Interviewer: A tryptophan sits among arginines on our target, a Mut7-C RNAse domain-containing protein from Nitrospirota.

The target sequence is: MQNSTEPRFIVDTNVGHLVRKLRMLGYDTLFVNPIDDADLLHRADQEGRIVISGDRRFFERRWIRSGRVRGLWIDTYRDPTTQLRRIVRTFGLKSGASFIRCLECNTLLLLKSKDAARGRVPPYVYETVAEYAYCPRCDQFFWEGDHVKRMRALIEKLSEDADPAG

The starting 84-residue minibinder is: DEARRAVRQVRGVVARLPGLSPDKRAEIERAIDELERTGSDEAHLDLQVLVLGLPSGTPEQAKLKRQAQELLDARQRAVERARQ

This is the structural model for those sequences.
């Protein structure tokens, strides 16, 4: 029986636009570009990752049909919000704290004080932002700007809508 | 033909691979059988995934795994040439 461990994802190139959003929600989301079908399925099987792909062929594969690898097909003709909502509802994803995972490399971020960011971010940002996250792999500071605030608000709404009327 | 010879060679490589559990050996042998029987793209992918999962912790294992991968790549090239 699988414990309460969070879902982990591997995202196919054709839906790569979902990677940053899943990482923003705090979920371990592997993205390798380019990746061929065999490598994607192997990594999913070996690491216990859910395949997210817009390619229906993955979902006709024995690896997926047998249940050995879990997967979710994404209709890429739908708008990105609808695509993300499908993932959120299917796996019961929760709105968590922002910046748990690096949006660029998937590494767990470290919460850092304002003083730690001195000289490491643009001066305008330093003057206006109190909290920073740090990726030790990328050696980069991240903070919540307007775009991130809007994306987080969207994700939070989609998480609340996991239980909506209609 | 060239594609069929490649599959027979993969079987030989897998037969020599040390440290493969009986369950995993049976699984990969079934995938080889299915590829021989059908020649299908689906069977090729299935075997490809299993070959990626072969042990490679020793130099002998790594060599044989690489040989199996190269043979499957050669098989796929032969199949694509025949389709042209």
């Amino acid at each position: 029986m699988q414990n309460s461990t969070e879902p982990r994802f591997i995202v196919d190139t054709n839906v790569g636009h979902l990677v940053r959003k899943l990482r923003m929600l705090g979920y371990d989301t592997l993205f390798v570009n380019p990746i061929d079908d065999a490598d994607l399925l192997h990594r999913a099987d070996q690491e216990g990752r859910i395949v997210i792909s817009g390619d229906r062929r993955f979902f006709e594969r024995r690896w997926i049909r047998s249940g050995r690898v879990r997967g979710l097909w994404i209709d890429t003709y739908r708008d990105p919000t609808t695509q993300l909502r499908r993932i959120v509802r299917t796996f019961g994803l929760k709105s968590g704290a922002s910046f748990i995972r690096c949006l660029e490399c998937n590494t767990l971020l470290l919460l850092k004080s304002k003083d730690a960011a001195r000289g490491r971010v643009p001066p305008y940002v330093y003057e206006t932002v109190a909290e920073y996250a740090y990726c030790p792999r990328c050696d980069q500071f991240f903070w919540e700007g307007d775009h991130v605030k809007r994306m987080r608000a969207l994700i939070e709404k989609l998480s609340e809508d996991a239980d909506p009327a209609g | 033909d060239e594609a069929r010879r490649a599959v027979r060679q993969v079987r030989g490589v897998v037969a020599r691979l040390p440290g493969l559990s009986p369950d995993k050996r049976a699984e990969i042998e079934r995938a080889i059988d299915e590829l021989e029987r059908t020649g299908s793209d689906e069977a090729h992918l299935d075997l490809q995934v299993l070959v990626l999962g072969l042990p490679s912790g020793t130099p002998e294992q790594a060599k044989l795994k690489r040989q199996a991968q190269e043979l499957l790549d050669a098989r796929q090239r032969a199949v694509e040439r025949a389709r042209q």

How do they meet?

Designer: That tryptophan, Trp63, touches Asp46, Val49 and Leu50 on the binder's third helix. Binder Asp46 also pairs with target Arg62. All structures and binding outcomes here are computed, not measured.

Interviewer: Does Glu27Arg + Leu45Glu + Asp46Glu + Val49Ile outperform the starting design?

Designer: No, it is predicted to underperform badly, with no reliable placement. Charge may explain it: second-helix Glu27 pairs with target Arg68, which arginine would repel, and Leu45 lies against the target's acidic Asp37.

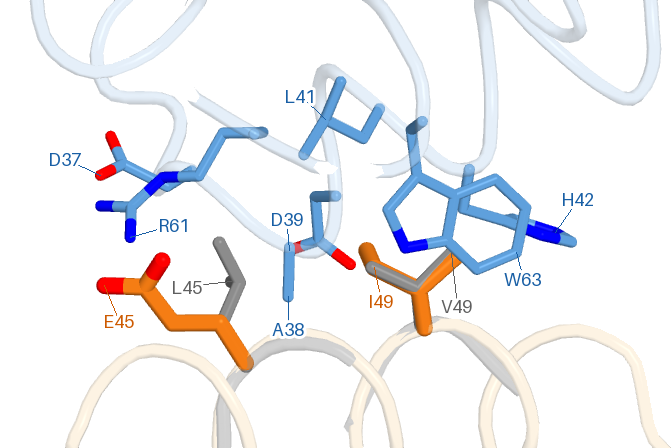
Val49Ile and Leu45Glu near target Asp37, Leu41 and Trp63, with old side chains gray, new ones orange and target residues blue. Here and below, any dashes link polar atoms that lie close in one sampled model; the text follows the consensus of the predictions, so the two can differ.

Interviewer: Would Gly12Ala + Leu45Asp outcompete the starting design?

Designer: No, it is expected to lose heavily. Binder Gly12 makes no stable contact, whereas Leu45 rests on target Asp37, Ala38, Leu41 and Arg61. A short acid probably covers that patch poorly.

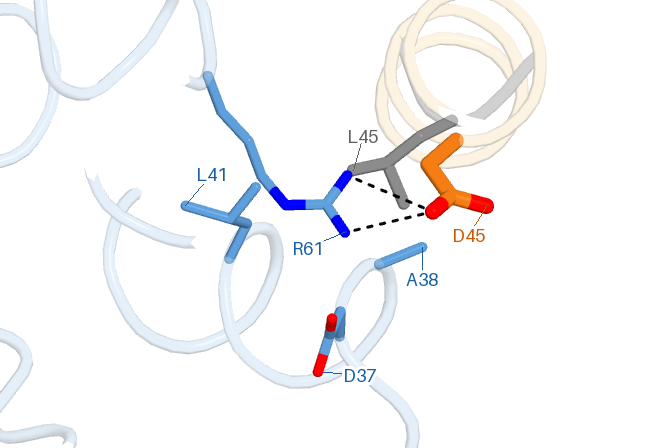
Leu45Asp beside target Asp37, Ala38, Leu41 and Arg61.

Interviewer: Does Glu27Gln + Glu34Met + Leu45Phe + Gly53Ala undermine binding?

Designer: Yes, severely, in the prediction. It removes acids near target Arg68 and Arg62 and puts a bulky ring at binder position 45. Either could hurt.

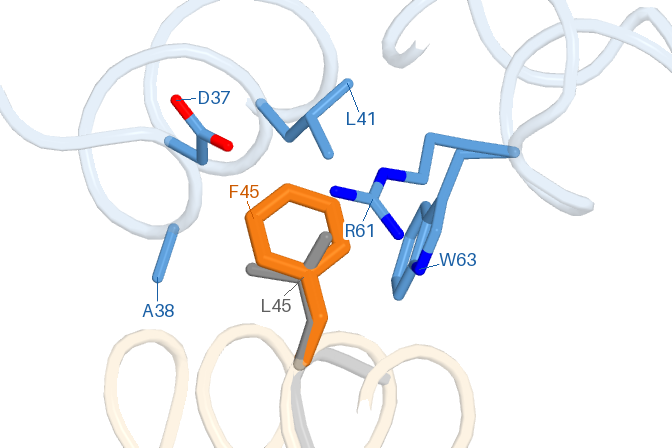
Leu45Phe near target Leu41, Arg61 and Trp63.

Interviewer: Is Arg4Gln + Glu34Asp + Glu42Asp + Val49Ile better, worse or a tie?

Designer: Better, as modelled, and it becomes the incumbent. Where the glutamates only graze the target, Asp34 forms a salt bridge to its Arg62, and Asp42 to its Arg61. Ile49 keeps valine's contacts with target Ala38, Leu41, His42 and Trp63, perhaps filling the space more fully. Binder position 4 stays out of steady contact. No single swap can claim the gain.

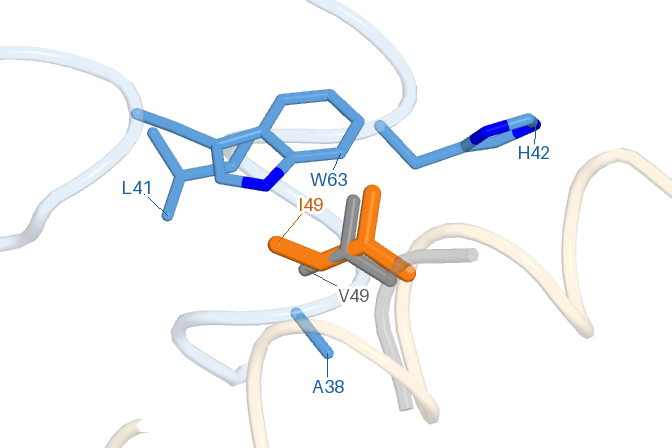
Val49Ile among target Ala38, Leu41, His42 and Trp63.

Interviewer: Does Lys24Gln + Glu27Gln + Asp46Glu + Ile49Gln raise, lower or preserve binding?

Designer: It lowers predicted binding sharply. The binder gives up its charge facing target Arg68, lengthens an acid paired with Arg62, and offers a polar amide to Leu41 and Trp63. No convincing complex emerges.

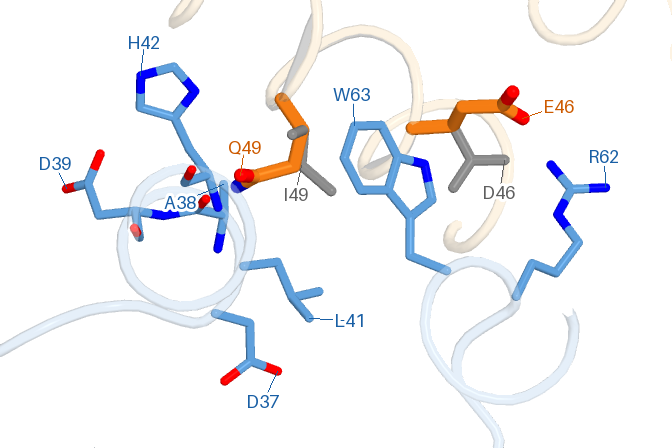
Ile49Gln and Asp46Glu near target Leu41, Arg62 and Trp63.

Interviewer: Where does Leu45His + Gln48Glu land relative to the incumbent?

Designer: On par, by prediction, so neither swap is kept. His45 retains target Arg61 but lets go of Asp37 and Ala38, while Glu48 touches target Ala38 as glutamine does. Binder Asp42 switches its salt bridge from target Arg61 to Arg65. Leucine therefore seems replaceable here.

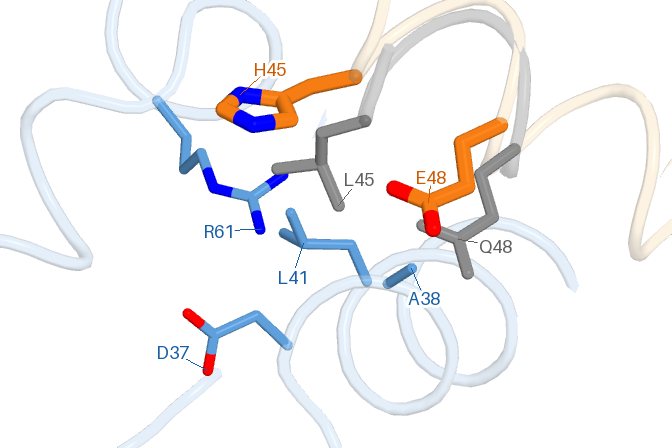
Leu45His and Gln48Glu beside target Asp37, Ala38 and Arg61.

Interviewer: Does Leu50Phe + Leu52Met outperform the incumbent?

Designer: No, its computed binding is far poorer. Binder Leu50 leans on target Trp63, and Leu52 on target Ala38, Asp39 and His42. Both replacements remain hydrophobic, so shape is the likelier problem.

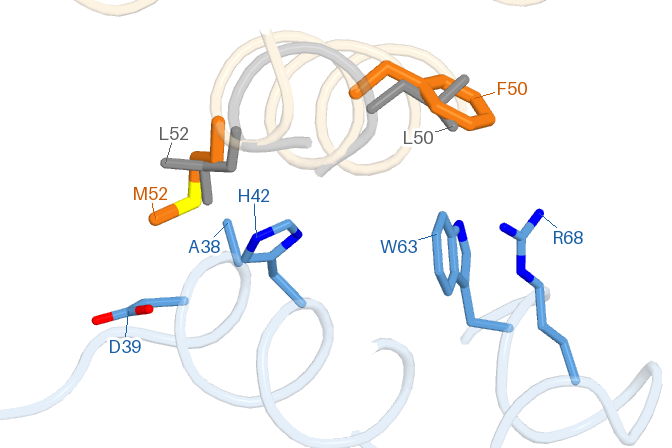
Leu52Met and Leu50Phe near target Asp39, His42 and Trp63.

Interviewer: Would Asp34Glu + Asp42Glu + Ile49Val + Lys63Ala outcompete the incumbent?

Designer: No, it is expected to lose. The restored glutamates fail to bridge to target Arg62 and Arg61. Val49 keeps the same neighbours, and binder position 63 has no stable contact either way. This supports the short acids and isoleucine as a group.

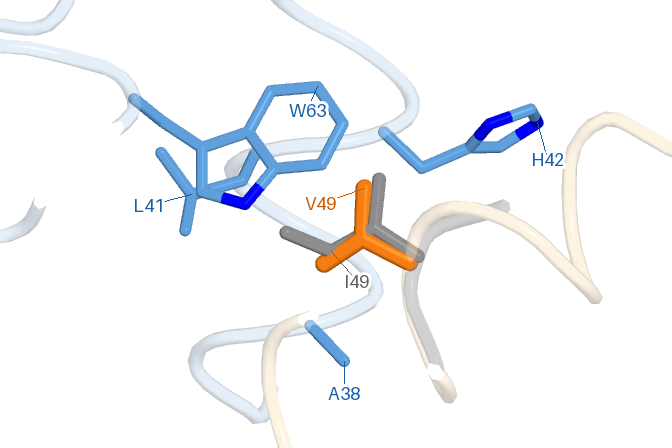
Ile49Val among target Ala38, Leu41, His42 and Trp63.

Interviewer: Does Asp42Trp + Leu45Asn + Asp46Tyr + Ile49Phe undermine what the incumbent does well?

Designer: Yes, drastically, as modelled. Aromatic rings replace the acids paired with target Arg61 and Arg62, and phenylalanine may crowd the space isoleucine occupies.

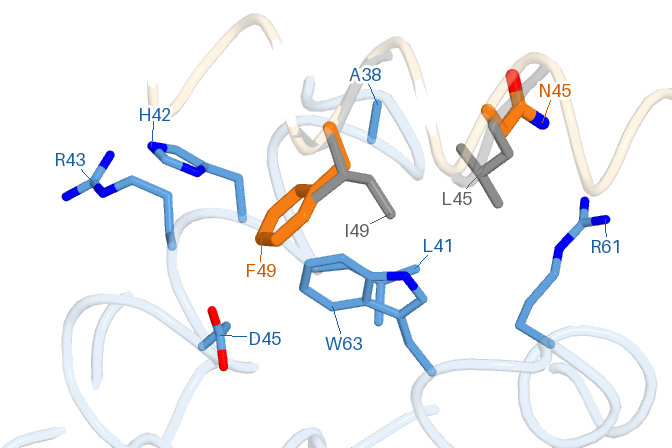
Ile49Phe and Leu45Asn near target Leu41, Arg61 and Trp63.

Interviewer: Better, worse or tie for Glu27Gln + Leu45Phe + Asp46Gln + Leu52Val?

Designer: Far worse, in the prediction. Neutral glutamines cannot reproduce the salt bridges to target Arg68 and Arg62. Two side chains against target Ala38 also change shape, so the blame may be shared.

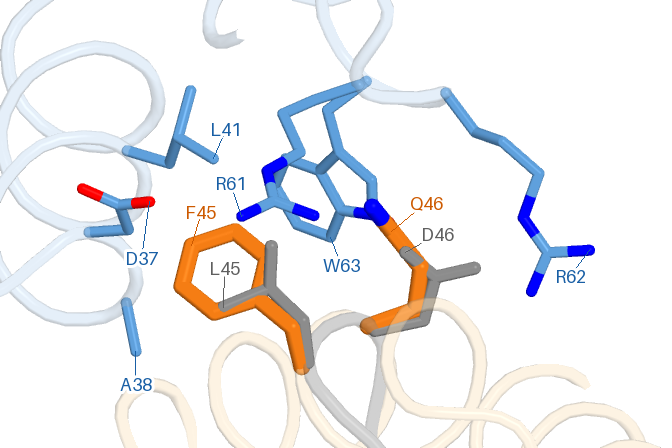
Leu45Phe and Asp46Gln near target Ala38, Arg61 and Arg62.

Interviewer: What does Asp46Glu + Ile49Gln do to binding?

Designer: It lowers predicted binding greatly, even without the earlier accompanying swaps at binder positions 24 and 27. A longer acid may meet target Arg62 awkwardly, or glutamine may suit the target's greasy Leu41 and Trp63 poorly.

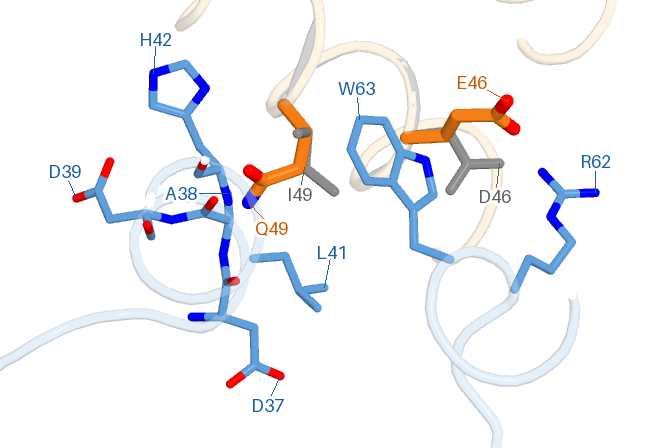
Ile49Gln and Asp46Glu beside target His42, Arg62 and Trp63.

Interviewer: Where does Lys24Gly + Asp46Ser land?

Designer: Far below the incumbent, as computed. Serine lacks the charge that pairs with target Arg62. Binder Lys24 has no steady partner on the target, but glycine there could loosen the second helix.

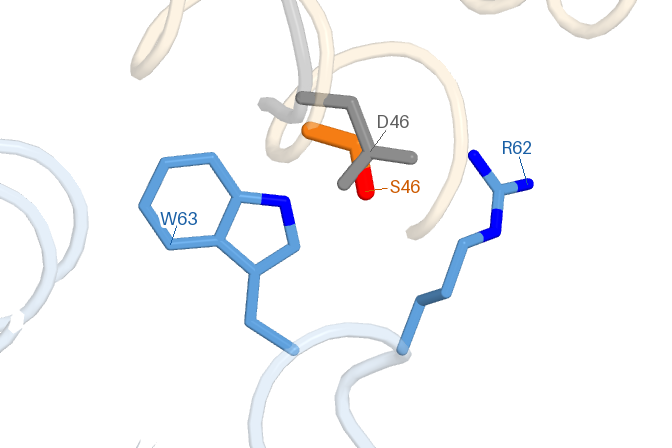
Asp46Ser beside target Arg62 and Trp63.

Interviewer: Does Ile32Thr + His44Leu + Gln48Glu + Ile49Val outperform the incumbent?

Designer: No, it is predicted to fall far short, and contacts don't explain why. The swaps at 48 and 49, both against target Ala38, appear in candidates with milder outcomes. Binder Ile32 and His44 make no stable target contact, so changing them might disturb the fold.

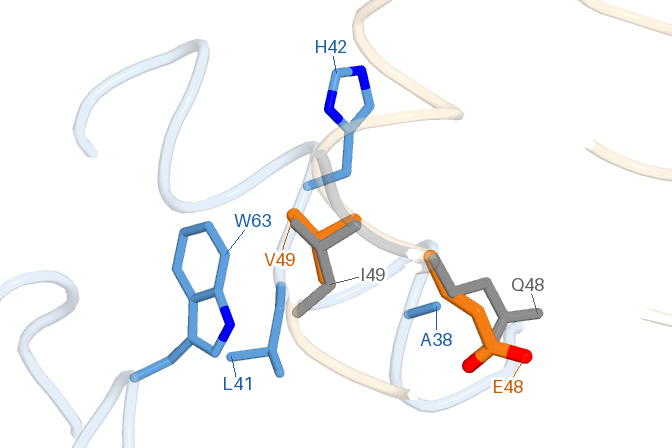
Ile49Val and Gln48Glu near target Ala38, Leu41 and His42.

Interviewer: Would Ala43Phe + Asp46Arg outcompete the incumbent?

Designer: No, a heavy loss is expected. Target Arg62 would face a like charge instead of an acid, plus a large ring where binder Ala43 only brushes it.

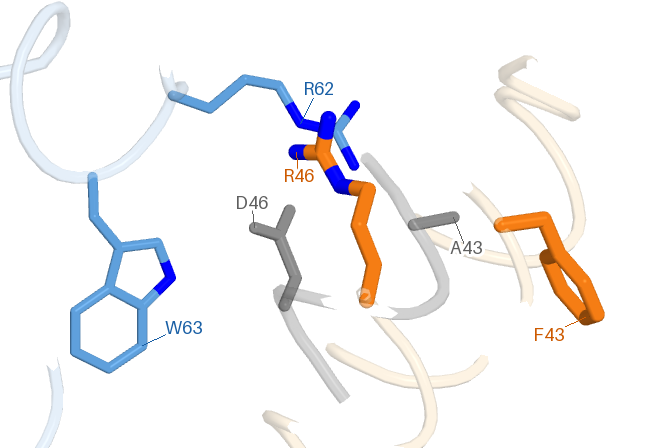
Asp46Arg and Ala43Phe beside target Arg62 and Trp63.

Interviewer: Does Asp34Glu + Ile49Tyr + Leu50Asp + Leu52Asn undermine the incumbent's strengths?

Designer: Yes, modelled binding suffers badly. Three hydrophobic binder residues turn bulkier or polar, probably spoiling the fit around target His42 and Trp63. Lengthening Asp34 may also cost its bridge to target Arg62.

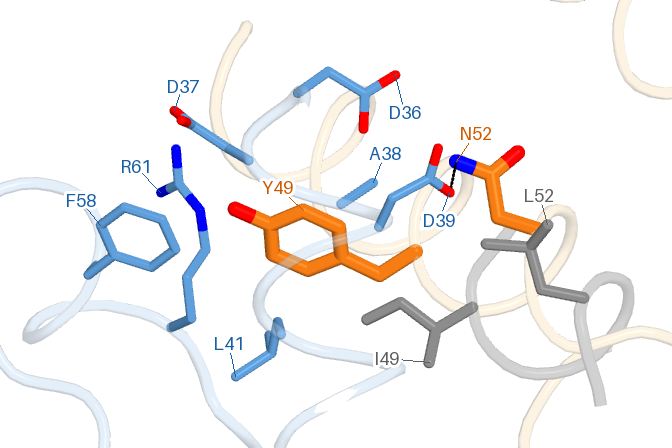
Ile49Tyr and Leu52Asn near target Ala38, Asp39 and Leu41.

Interviewer: How would you tag Glu27Val + Asp46Glu + Ile49Tyr + Leu50Tyr?

Designer: Much worse, by prediction. Two tyrosines may be too large beside target Trp63, while target Arg68 loses its acidic partner and Arg62 gets a longer one.

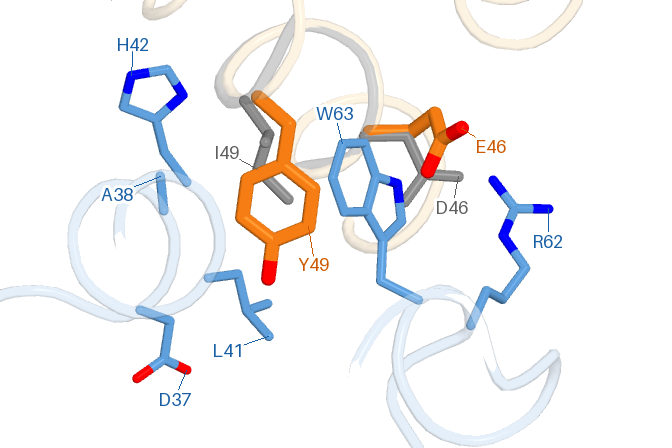
Ile49Tyr and Asp46Glu near target His42, Arg62 and Trp63.

Interviewer: Does Asp42Glu + Leu45Gly raise, lower or preserve binding?

Designer: It lowers computed binding steeply. Glycine leaves no side chain against target Arg61 and may weaken the third helix. Glutamate at binder position 42 hardly engages that arginine in earlier designs.

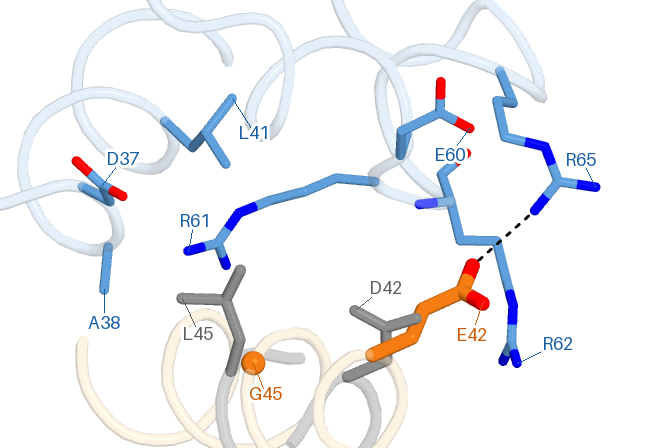
Asp42Glu and Leu45Gly near target Arg61, Arg62 and Arg65.

Interviewer: Where does Leu45His + Leu52Ala land?

Designer: Far above the incumbent in predicted binding, so both swaps stay. His45 again keeps only target Arg61, and Ala52 holds target Ala38 and Asp39 while releasing His42. Binder Asp46 now nestles against target Arg62 and Trp63. Meanwhile, binder Asp42 loses its bridge to target Arg61, and Gln48 and Ile49 leave target Ala38.

The smaller alanine may let the helix settle toward the tryptophan. The earlier tie with histidine points to Ala52, but that candidate also carries Gln48Glu, so the credit stays with the pair.

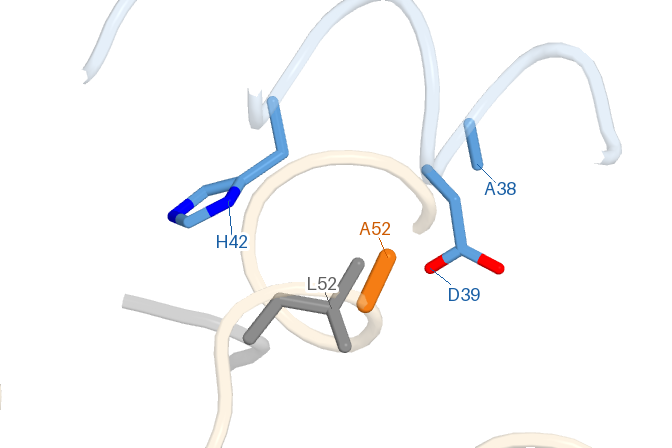
Leu52Ala beside target Ala38, Asp39 and His42.

Interviewer: Which design is best overall?

Designer: This one, carrying Arg4Gln + Glu34Asp + Glu42Asp + Leu45His + Val49Ile + Leu52Ala. It is predicted to bind far better than the start, with a confidently modelled interface.

Its sequence is: DEAQRAVRQVRGVVARLPGLSPDKRAEIERAIDDLERTGSDDAHHDLQILVAGLPSGTPEQAKLKRQAQELLDARQRAVERARQ

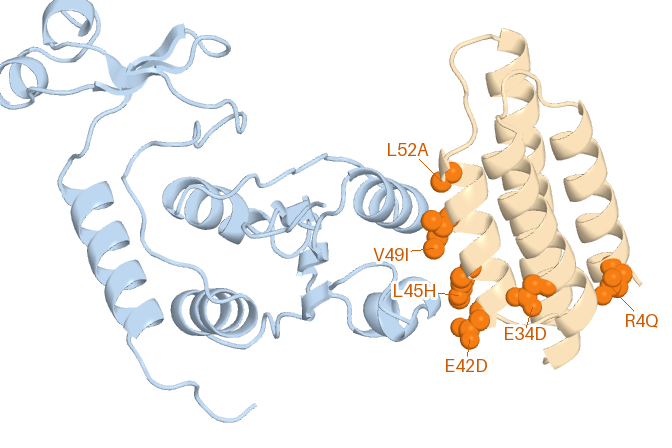
The final complex, with the target pale blue, the binder pale orange and side chains that differ from the start as orange spheres.

Interviewer: What does this target want from a binder?

Designer: The predictions favor a compact hydrophobic centre bordered by acids. Binder Ile49 meets target Leu41, His42 and Trp63, with Leu50 also covering the tryptophan. Around them, binder Glu27 pairs with target Arg68, Asp34 and Asp46 with target Arg62, and Asp42 with target Arg65. Short acids are favored at those last three binder positions, as is histidine at 45 combined with a small alanine at 52.

They disfavor replacing binder Asp46, even with glutamate, and placing aromatic or polar residues at 49 or 50. Candidates with an acid, glycine, asparagine or phenylalanine at 45, or no acid at 27, also fare badly. Since every candidate combines swaps, these are patterns to design by, with each residue's own contribution still uncertain.